# Mutating a minibinder against a Burkholderiaceae SIR2 family deacylase

A tryptophan on a target helix flanks the slot where this 66-residue minibinder inserts a strand between two target strands. The target is a SIR2 family NAD-dependent protein deacylase from Burkholderiaceae, possibly just one domain of it.

Target: RDTIPHAGYELLLKWARAKHHGAFVYTSNVDGQFQAAGFDEARIVECHGSIHRFQCARACTPAIWAAPPSIVPARPPRCPRCGGRARPNFLLFSDPAWIVARTNSQRLRMEVWRMAPIRPVVIEIGAGIALPGVRMFAESLRLPLVRINTHDSDSSSANFLSLHGTALDVLRRIDDSLIAQVATTYVR

Starting binder: REREREREDGDGSLYVRYNGKTRSLSEVVRKFLSDDPDRIIILVSSEREQEREREEERERRRRRRQ

A model of the two together, with the target as the first chain:
């Protein structure tokens, strides 16, 4: 599976914290796992939204609010303005009603962060062809790119590294390689 | 696990095809992750996980409407 287990998020967070200027996350996952793992919410773009936020199903108001507790589903959640149905604030297939304002503010924070004259490296995990938004974004950056997935086969080049495997296996191999490099440098 | 990479030598190092050549994973990873870039952009998609979550939400909405 292409799901990142908890240990994979820990590795990514370790790498992010080792960089002097940190990391910014751009994810099509809607489950809030980066926040749960301890990534700075101000440095996360949820490009398809979040299951932890709600909106009016017909977008009668631009408001986006915290999802109700999941333990009491006695009745459907309702929009506080119109009394109609509320829905999670994440992108559904063929979804003209999705309110993008929260995601757009996240994108703006990323654009401001990217204006610094310090070029980042891009790590892309699990992006495929069927939902190409994350992949197209990664390629549009024209930055050094490490792509990790289980099914695509691409040739690596000077600024593009393609690694095949499950997310956790590849992340562990990368981490082992970084640890060996650091240990060799400091021991000598 | 020994066959997840193109090959592995006796010291546990892994090798990858990079820029038309076979290079050690440590060398290539260092080029991308340990020296020059002082910040990271992490891009994540799980197309299967997203499709499953979207399908589950549609199913919950159908149940709520019924």
């Amino acid at each position: 599976r292409d799901t990142i287990p908890h240990a994979g998020y820990e590795l990514l967070l370790k790498w992010a914290r080792a960089k002097h200027h940190g990391a910014f996350v751009y994810t099509s996952n809607v489950d809030g796992q980066f926040q749960a793992a301890g990534f700075d919410e101000a440095r996360i773009v949820e490009c398809h939204g979040s299951i932890h936020r709600f909106q009016c199903a017909r977008a009668c108001t631009p408001a986006i609010w915290a999802a109700p507790p999941s333990i009491v589903p006695a009745r459907p959640p309702r929009c506080p303005r119109c009394g109609g149905r509320a829905r999670p604030n994440f992108l559904l297939f063929s979804d003209p009603a999705w309110i993008v304002a929260r995601t757009n503010s996240q994108r703006l924070r990323m654009e401001v962060w990217r204006m610094a004259p310090i070029r980042p490296v891009v790590i892309e995990i699990g992006a495929g062809i069927a939902l190409p938004g994350v992949r197209m974004f990664a390629e549009s950056l024209r930055l050094p790119l490490v792509r990790i997935n289980t099914h695509d086969s691409d040739s690596s080049s000077a600024n593009f590294l393609s690694l095949h495997g499950t997310a956790l296996d590849v992340l562990r191999r990368i981490d082992d390689s970084l640890i060996a490099q650091v240990a060799t440098t400091y021991v000598r | 696990r020994e066959r997840e990479r193109e090959r592995e030598d006796g010291d546990g190092s892994l090798y990858v095809r990079y820029n038309g050549k076979t290079r050690s994973l440590s060398e290539v990873v260092r080029k991308f992750l340990s020296d020059d870039p002082d910040r990271i952009i992490i891009l994540v998609s799980s197309e299967r996980e997203q499709e499953r979550e979207r399908e589950e939400e549609r199913e919950r909405r159908r149940r709520r409407r019924q």

All structures and effects here come from a prediction model, and real binding may differ. Each variant is built on and compared with the working design, the best so far. Mutated residues are the binder's, and the residues they contact are the target's.

## The inserted strand

The first variant combines R39E, E53D and E57K. Arg39 lies against His21, Trp113, Ile118 and Pro120 and hydrogen-bonds to target backbone, while neither glutamate has a steady partner. This binder is predicted to hold the target more loosely. No reliable pose emerges; an acid may suit those backbone carbonyls poorly, but that is a guess.

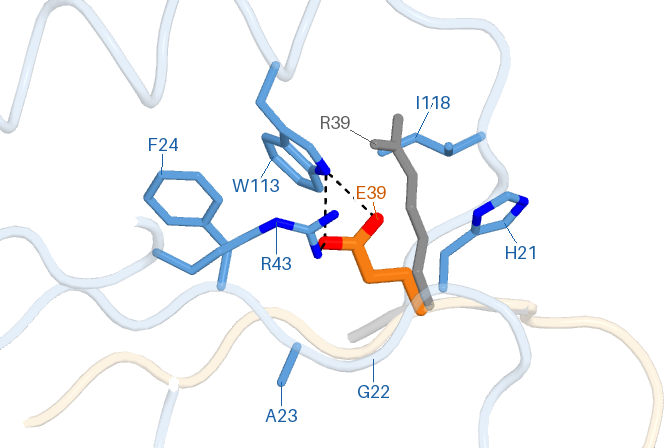
R39E near target His21, Trp113 and Ile118, with the old side chain gray, the new one orange and target residues blue. These views use one predicted model apiece and draw its polar contacts as dashes; some don't hold up in repeat predictions, and the text doesn't count them.

Next come S26P, V44F and E57Y. Ser26 grazes Ser177 and Gln181, Val44 sits against Ile4, Phe34 and Ile125, and Glu57 is free. Modelled recognition of the target is poorer. Again the pose is uncertain, though proline could plausibly disturb the binder's first helix.

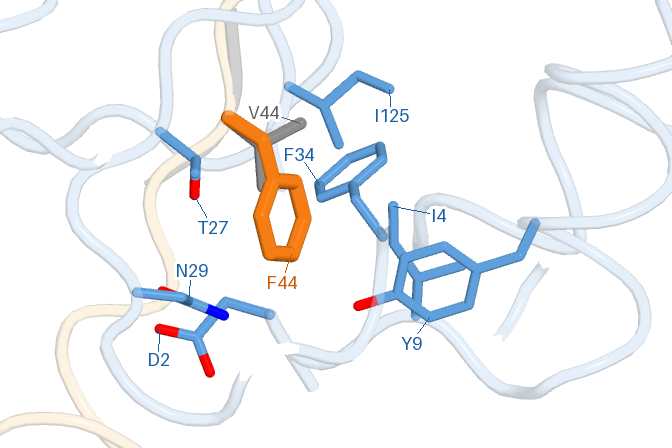
V44F among target Ile4, Phe34 and Ile125.

R39M comes with S45N, at a serine beside Ala127 and Val134, and R52Y, at an arginine with no steady contact. This variant will presumably bind on par with the working design. Met39 keeps the arginine's packing and strand pairing, suggesting the charge is dispensable. Asn45 adds a hydrogen bond to Gly126, and Tyr52 reaches Ala130 and Leu131.

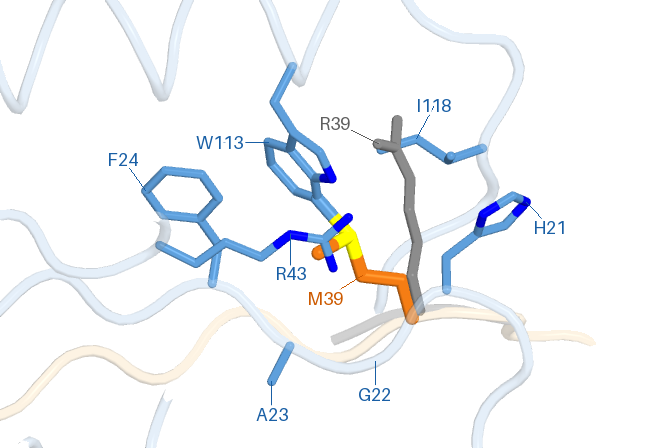
R39M beside target His21, Trp113 and Ile118.

R3P, L25F and V44Y change a free arginine, a leucine resting on Arg173, and the valine by Phe34. The predicted call: better. Phe25 extends to Leu163 and Ile174, Tyr44 adds Thr3, Asn29 and a hydrogen bond to the Ile4 backbone, and Pro3 stays free. Either ring might help by covering more surface. All three mutations carry forward.

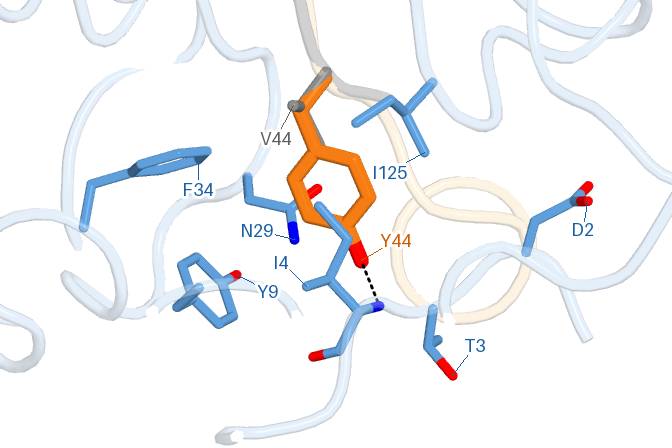
V44Y with target Thr3, Ile4, Asn29 and Phe34.

E4G and E6I replace glutamates with little or no contact, and L43A shortens a leucine lying among Tyr26, Val122, Glu124, Phe137 and Ala138. The model expects tighter binding. Gly4 pairs with the His164 backbone and Ile6 meets Arg173, while Ala43 keeps its strand pairing but packs only against Glu124. The new N-terminal contacts may supply the gain. This becomes the working design.

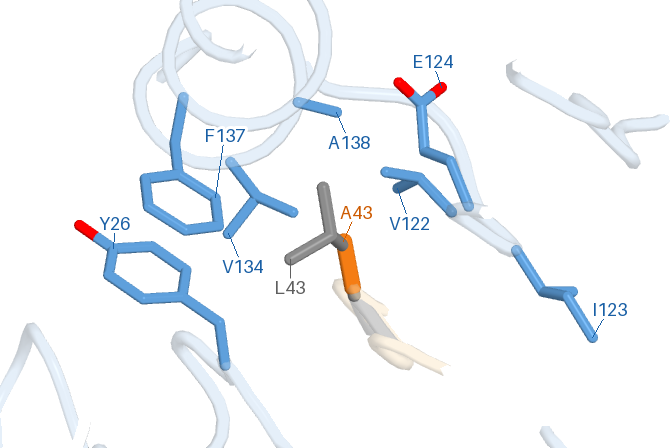
L43A facing target Tyr26, Glu124 and Phe137.

Y44E swaps the tyrosine by Ile4 and Phe34, alongside R30K, next to Gln181, and R48M, at a free position. Predicted recognition is intact. Glu44 keeps the strand pairing and hydrogen-bonds to Thr27, Lys30 still meets Gln181, and Met48 grazes Val30. The ring at 44 looks optional.

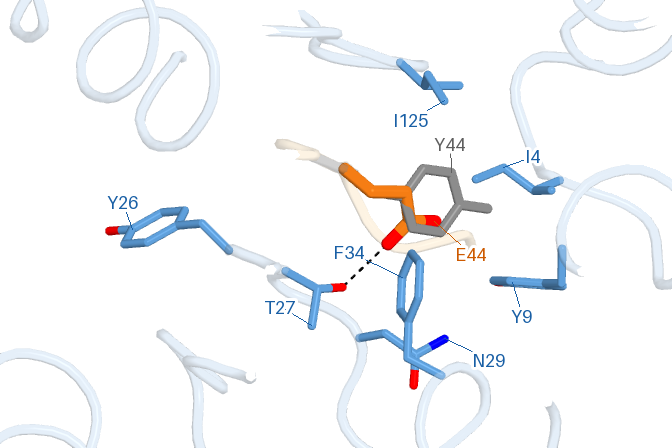
Y44E near target Ile4, Thr27 and Phe34.

Y44R tests the same site, with R17M, where arginine brushes Ser156, and E57F, which replaces a free glutamate. Expect binding on par with the working design. Arg44 lies along Ile4, Phe34 and Ile125, and the other two add no contacts. Tolerance of either charge suggests that the backbone pairing matters most here.

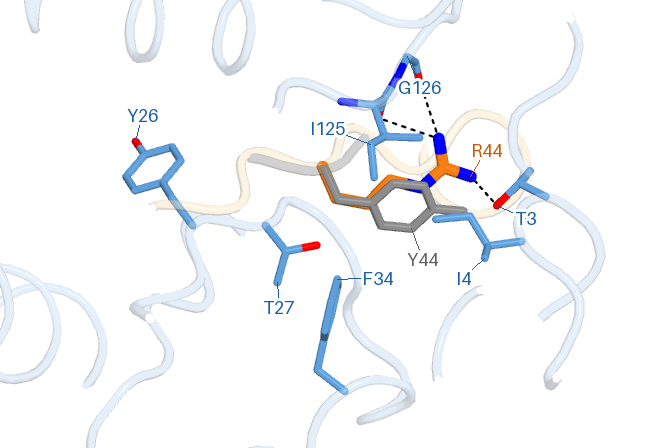
Y44R with target Ile4, Phe34 and Ile125.

A43I enlarges the alanine by Glu124, D38E lengthens an aspartate on His21 and Ile118, and E51L replaces a free glutamate. The computed call: no difference. Ile43 regains the leucine's former neighbours, Glu38 loses its packing on His21, and Leu51 finds Leu131. Refilling the pocket at 43 brings no evident benefit.

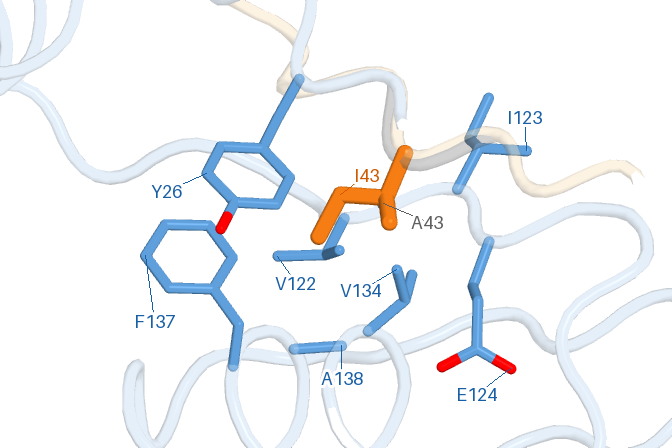
A43I among target Tyr26, Val122, Phe137 and Ala138.

## The flanking surface and the strand's core

Y18Q, F25W and R61K alter a tyrosine on Ser157 and Ala158, the phenylalanine on Leu163, Arg173 and Ile174, and a free arginine. Binding is predicted to loosen. Trp25 retains its partners and Lys61 stays free, but Gln18 trades the tyrosine's contacts for a hydrogen bond to Ser156, and binder Asn19 loses its backbone bond there. A weaker grip on that loop may be responsible.

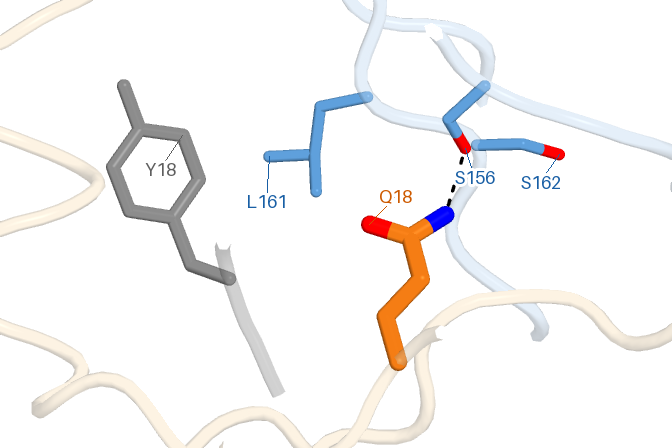
Y18Q near target Ser156, Leu161 and Ser162, with the old binder overlaid on the new pose.

S24P, L33F and P37A change a free serine, a leucine against Val121, Ile123 and Ile174, and a proline on Pro120 and Val121. Recognition holds up in the model. Phe33 leaves Val121 but reaches Trp15 and Leu178, Ala37 loses Pro120, and Pro24 touches nothing steadily. The greasy patch around 33 apparently has room for a ring.

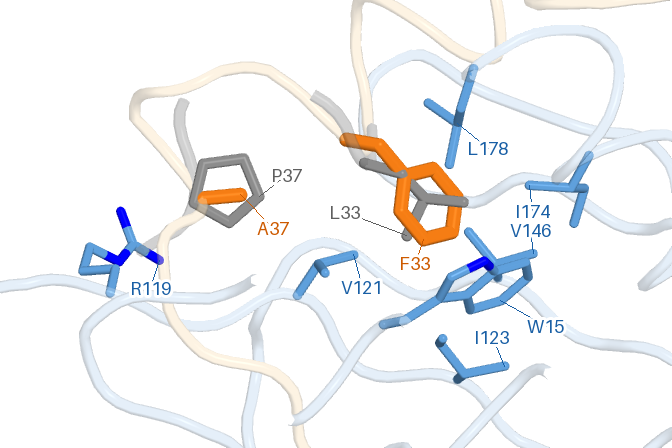
L33F and P37A with target Trp15, Val121, Ile123 and Leu178.

L14R and V16F replace residues that skim Arg173 and Leu163, while I42F enlarges an isoleucine among Leu12, Val25, Phe34 and Phe39. This variant will presumably bind far more weakly. Arg14 grazes His164, Phe16 meets Leu161, and Phe42 trades Phe34 for Ala23 and Ile123. These contacts don't explain so large a drop.

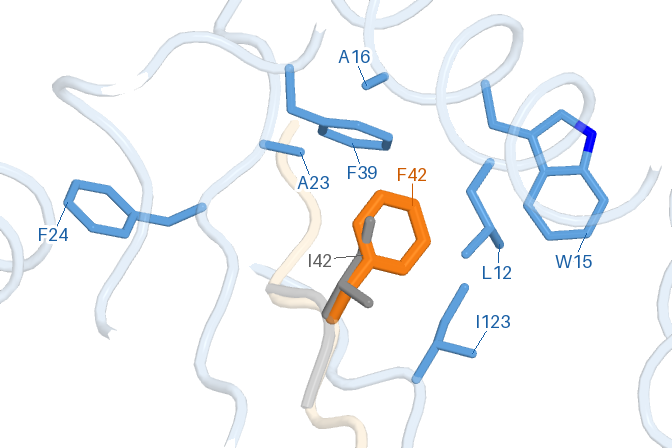
I42F beside target Leu12, Ala23, Phe39 and Ile123.

I42F and L33F now appear together, at the same hydrophobic sites, with V29T, where valine touches Ile174, Ser177 and Leu178. The predicted call: no difference. Both rings repeat their earlier contacts, and Thr29 swaps packing for a hydrogen bond to Ser177. Since Phe42 is tolerated here, suspicion for the previous drop shifts toward L14R or V16F.

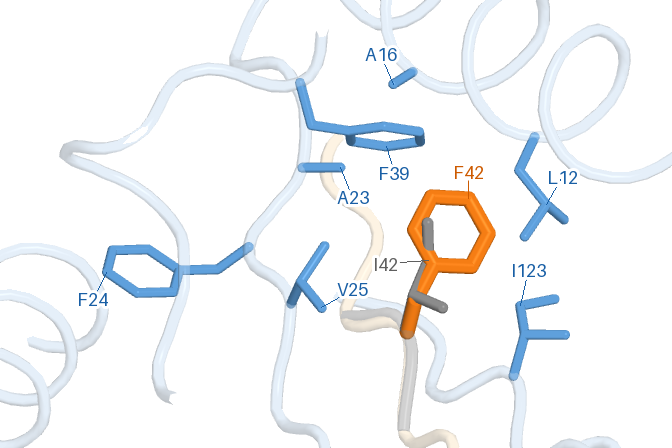
I42F with target Leu12, Val25, Phe39 and Ile123.

## The two helices and the strand between them

S45A removes a hydroxyl bonded to Ser28, while E53D and E56F change second-helix glutamates without steady partners. The model has this binder holding on more tightly. Asp53 hydrogen-bonds to the backbone of Ile129, Ala130 and Leu131, Phe56 covers Ala130 and Leu131, and Ala45 adds Gly126. A short carboxylate suits exposed loop amides, so anchoring this loop is a likely reason. All three are kept.

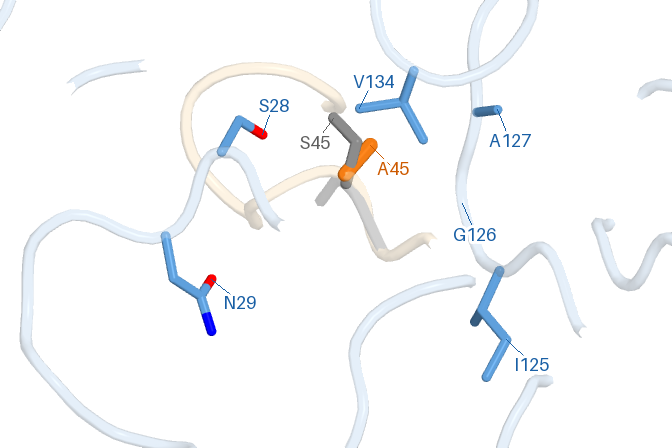
S45A near target Ser28, Gly126 and Val134.

F32V shrinks a ring lying across Pro144, Val146, Asn159, Phe160 and Leu161. It comes with L33Y, at the leucine on Val121, Ile123 and Ile174, and E49V, at a glutamate bonded to Ser28. Predicted recognition is poorer. Val32 turns up by Trp15 and Ile174, Tyr33 touches only Leu178, and Val49 keeps just Leu131. The first helix seems to shift, perhaps for want of its aromatic anchor.

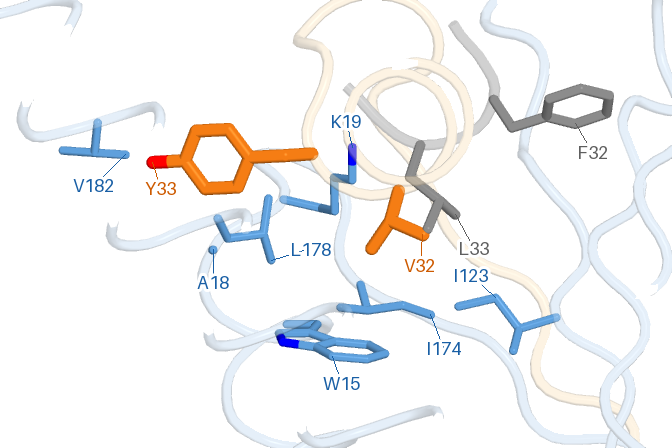
F32V and L33Y near target Trp15, Ile174 and Leu178, with the old binder overlaid on the new pose.

V16F, A43I and D53E change the valine skimming Leu163, the alanine by Glu124 and Phe137, and the loop-bound aspartate. Expect weaker binding than the working design. Phe16 and Ile43 gain packing, but Glu53 loses the loop hydrogen bonds and touches only Leu131. Its extra length may misplace the carboxylate, although V16F is also a suspect again.

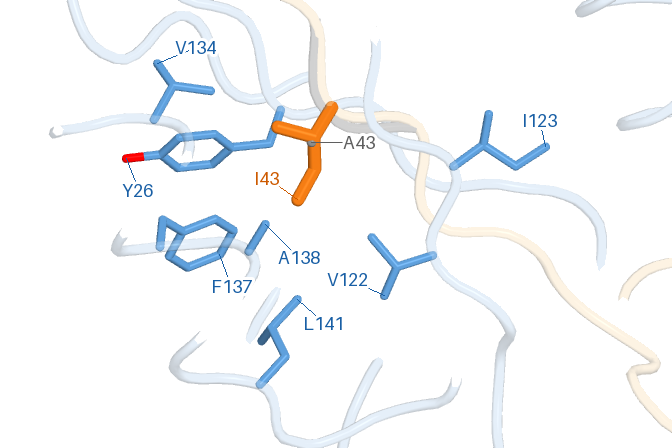
A43I with target Tyr26, Val122, Phe137 and Ala138.

S26R, Y44H and E49D replace the serine near Ser177, the tyrosine by Ile4 and Phe34, and the glutamate on Ser28 and Leu131. The computed call: no difference. Arg26 rests on Ser177, Asp49 keeps both partners, and His44 gives up Ile4 but bonds to Thr27. The strand pairing survives, which probably explains the tolerance.

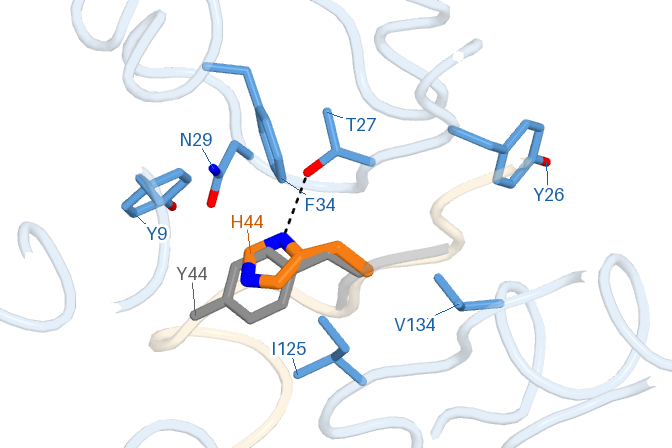
Y44H near target Thr27, Phe34 and Ile125.

L33R and A43V revisit the leucine on Ile123 and the alanine by Phe137, with Q50S shortening a glutamine that contacts Asp2, Thr3 and Gly126. Binding is predicted to be much looser. Val43 adds packing, but Arg33 keeps only a backbone bond to Lys19, and Ser50 merely skims Gly126. Putting a charge at a hydrophobic site is the likeliest cost, though Q50S may contribute.

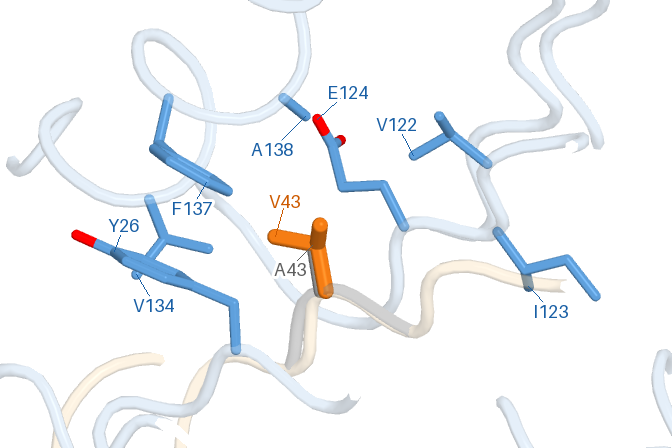
A43V facing target Tyr26, Glu124, Phe137 and Ala138.

R1M, F25L and E47P change a free arginine, the ring on Leu163, Arg173 and Ile174, and a glutamate against Thr3. Modelled recognition is intact. Met1 is free, Pro47 still meets Thr3, and Leu25 keeps only Arg173. Binder Ile6 and Val16 now pack against Leu163, possibly making up for the ring.

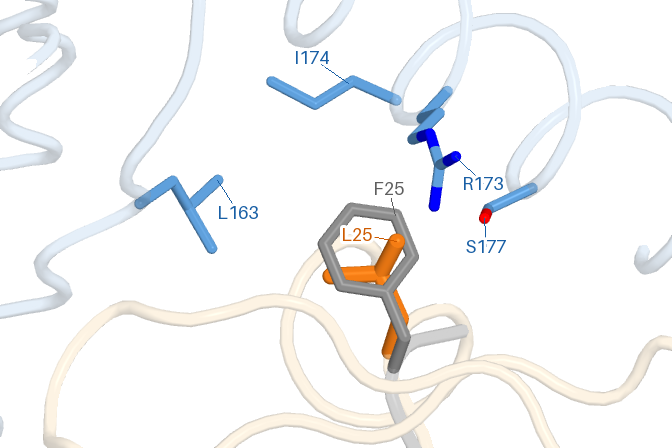
F25L with target Leu163, Arg173 and Ile174.

## What the target wants

The best design is the one made by S45A, E53D and E56F, which also carries R3P, L25F, V44Y, E4G, E6I and L43A. It has a confidently modelled interface and is predicted to bind far better than the start.

Final binder: REPGRIREDGDGSLYVRYNGKTRSFSEVVRKFLSDDPDRIIIAYASEREQERDREFERERRRRRRQ

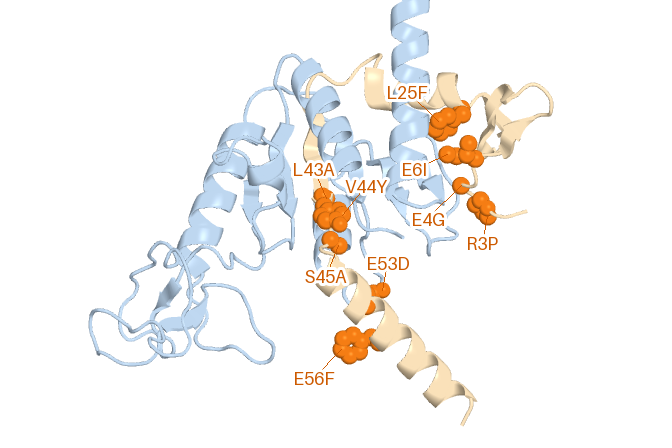
The final complex, with the target pale blue, the binder pale orange and side chains that differ from the start as orange spheres.

The predictions favor a strand at binder positions 39 to 45, paired with target Gly22 to Ser28 on one side and Val121 to Ile125 on the other. Isoleucines at 40 to 42 supply its hydrophobic core, with phenylalanine tolerated at 42 in one setting. Position 39 takes arginine or methionine, alanine is enough at 43 and 45, and 44 accepts tyrosine, histidine or either charge.

Around the strand, they favor phenylalanine at 32, leucine or phenylalanine at 25 and 33, and tyrosine at 18. Gly4 and Ile6 engage target His164 and Arg173, while Asp53 and Phe56 hold the target loop around Leu131.

Be wary of a charge at 33, a small residue at 32, bulk at 16, an acid at 39, proline at 26, or a longer acid at 53. Every mutation was made alongside others, so these preferences remain inferences.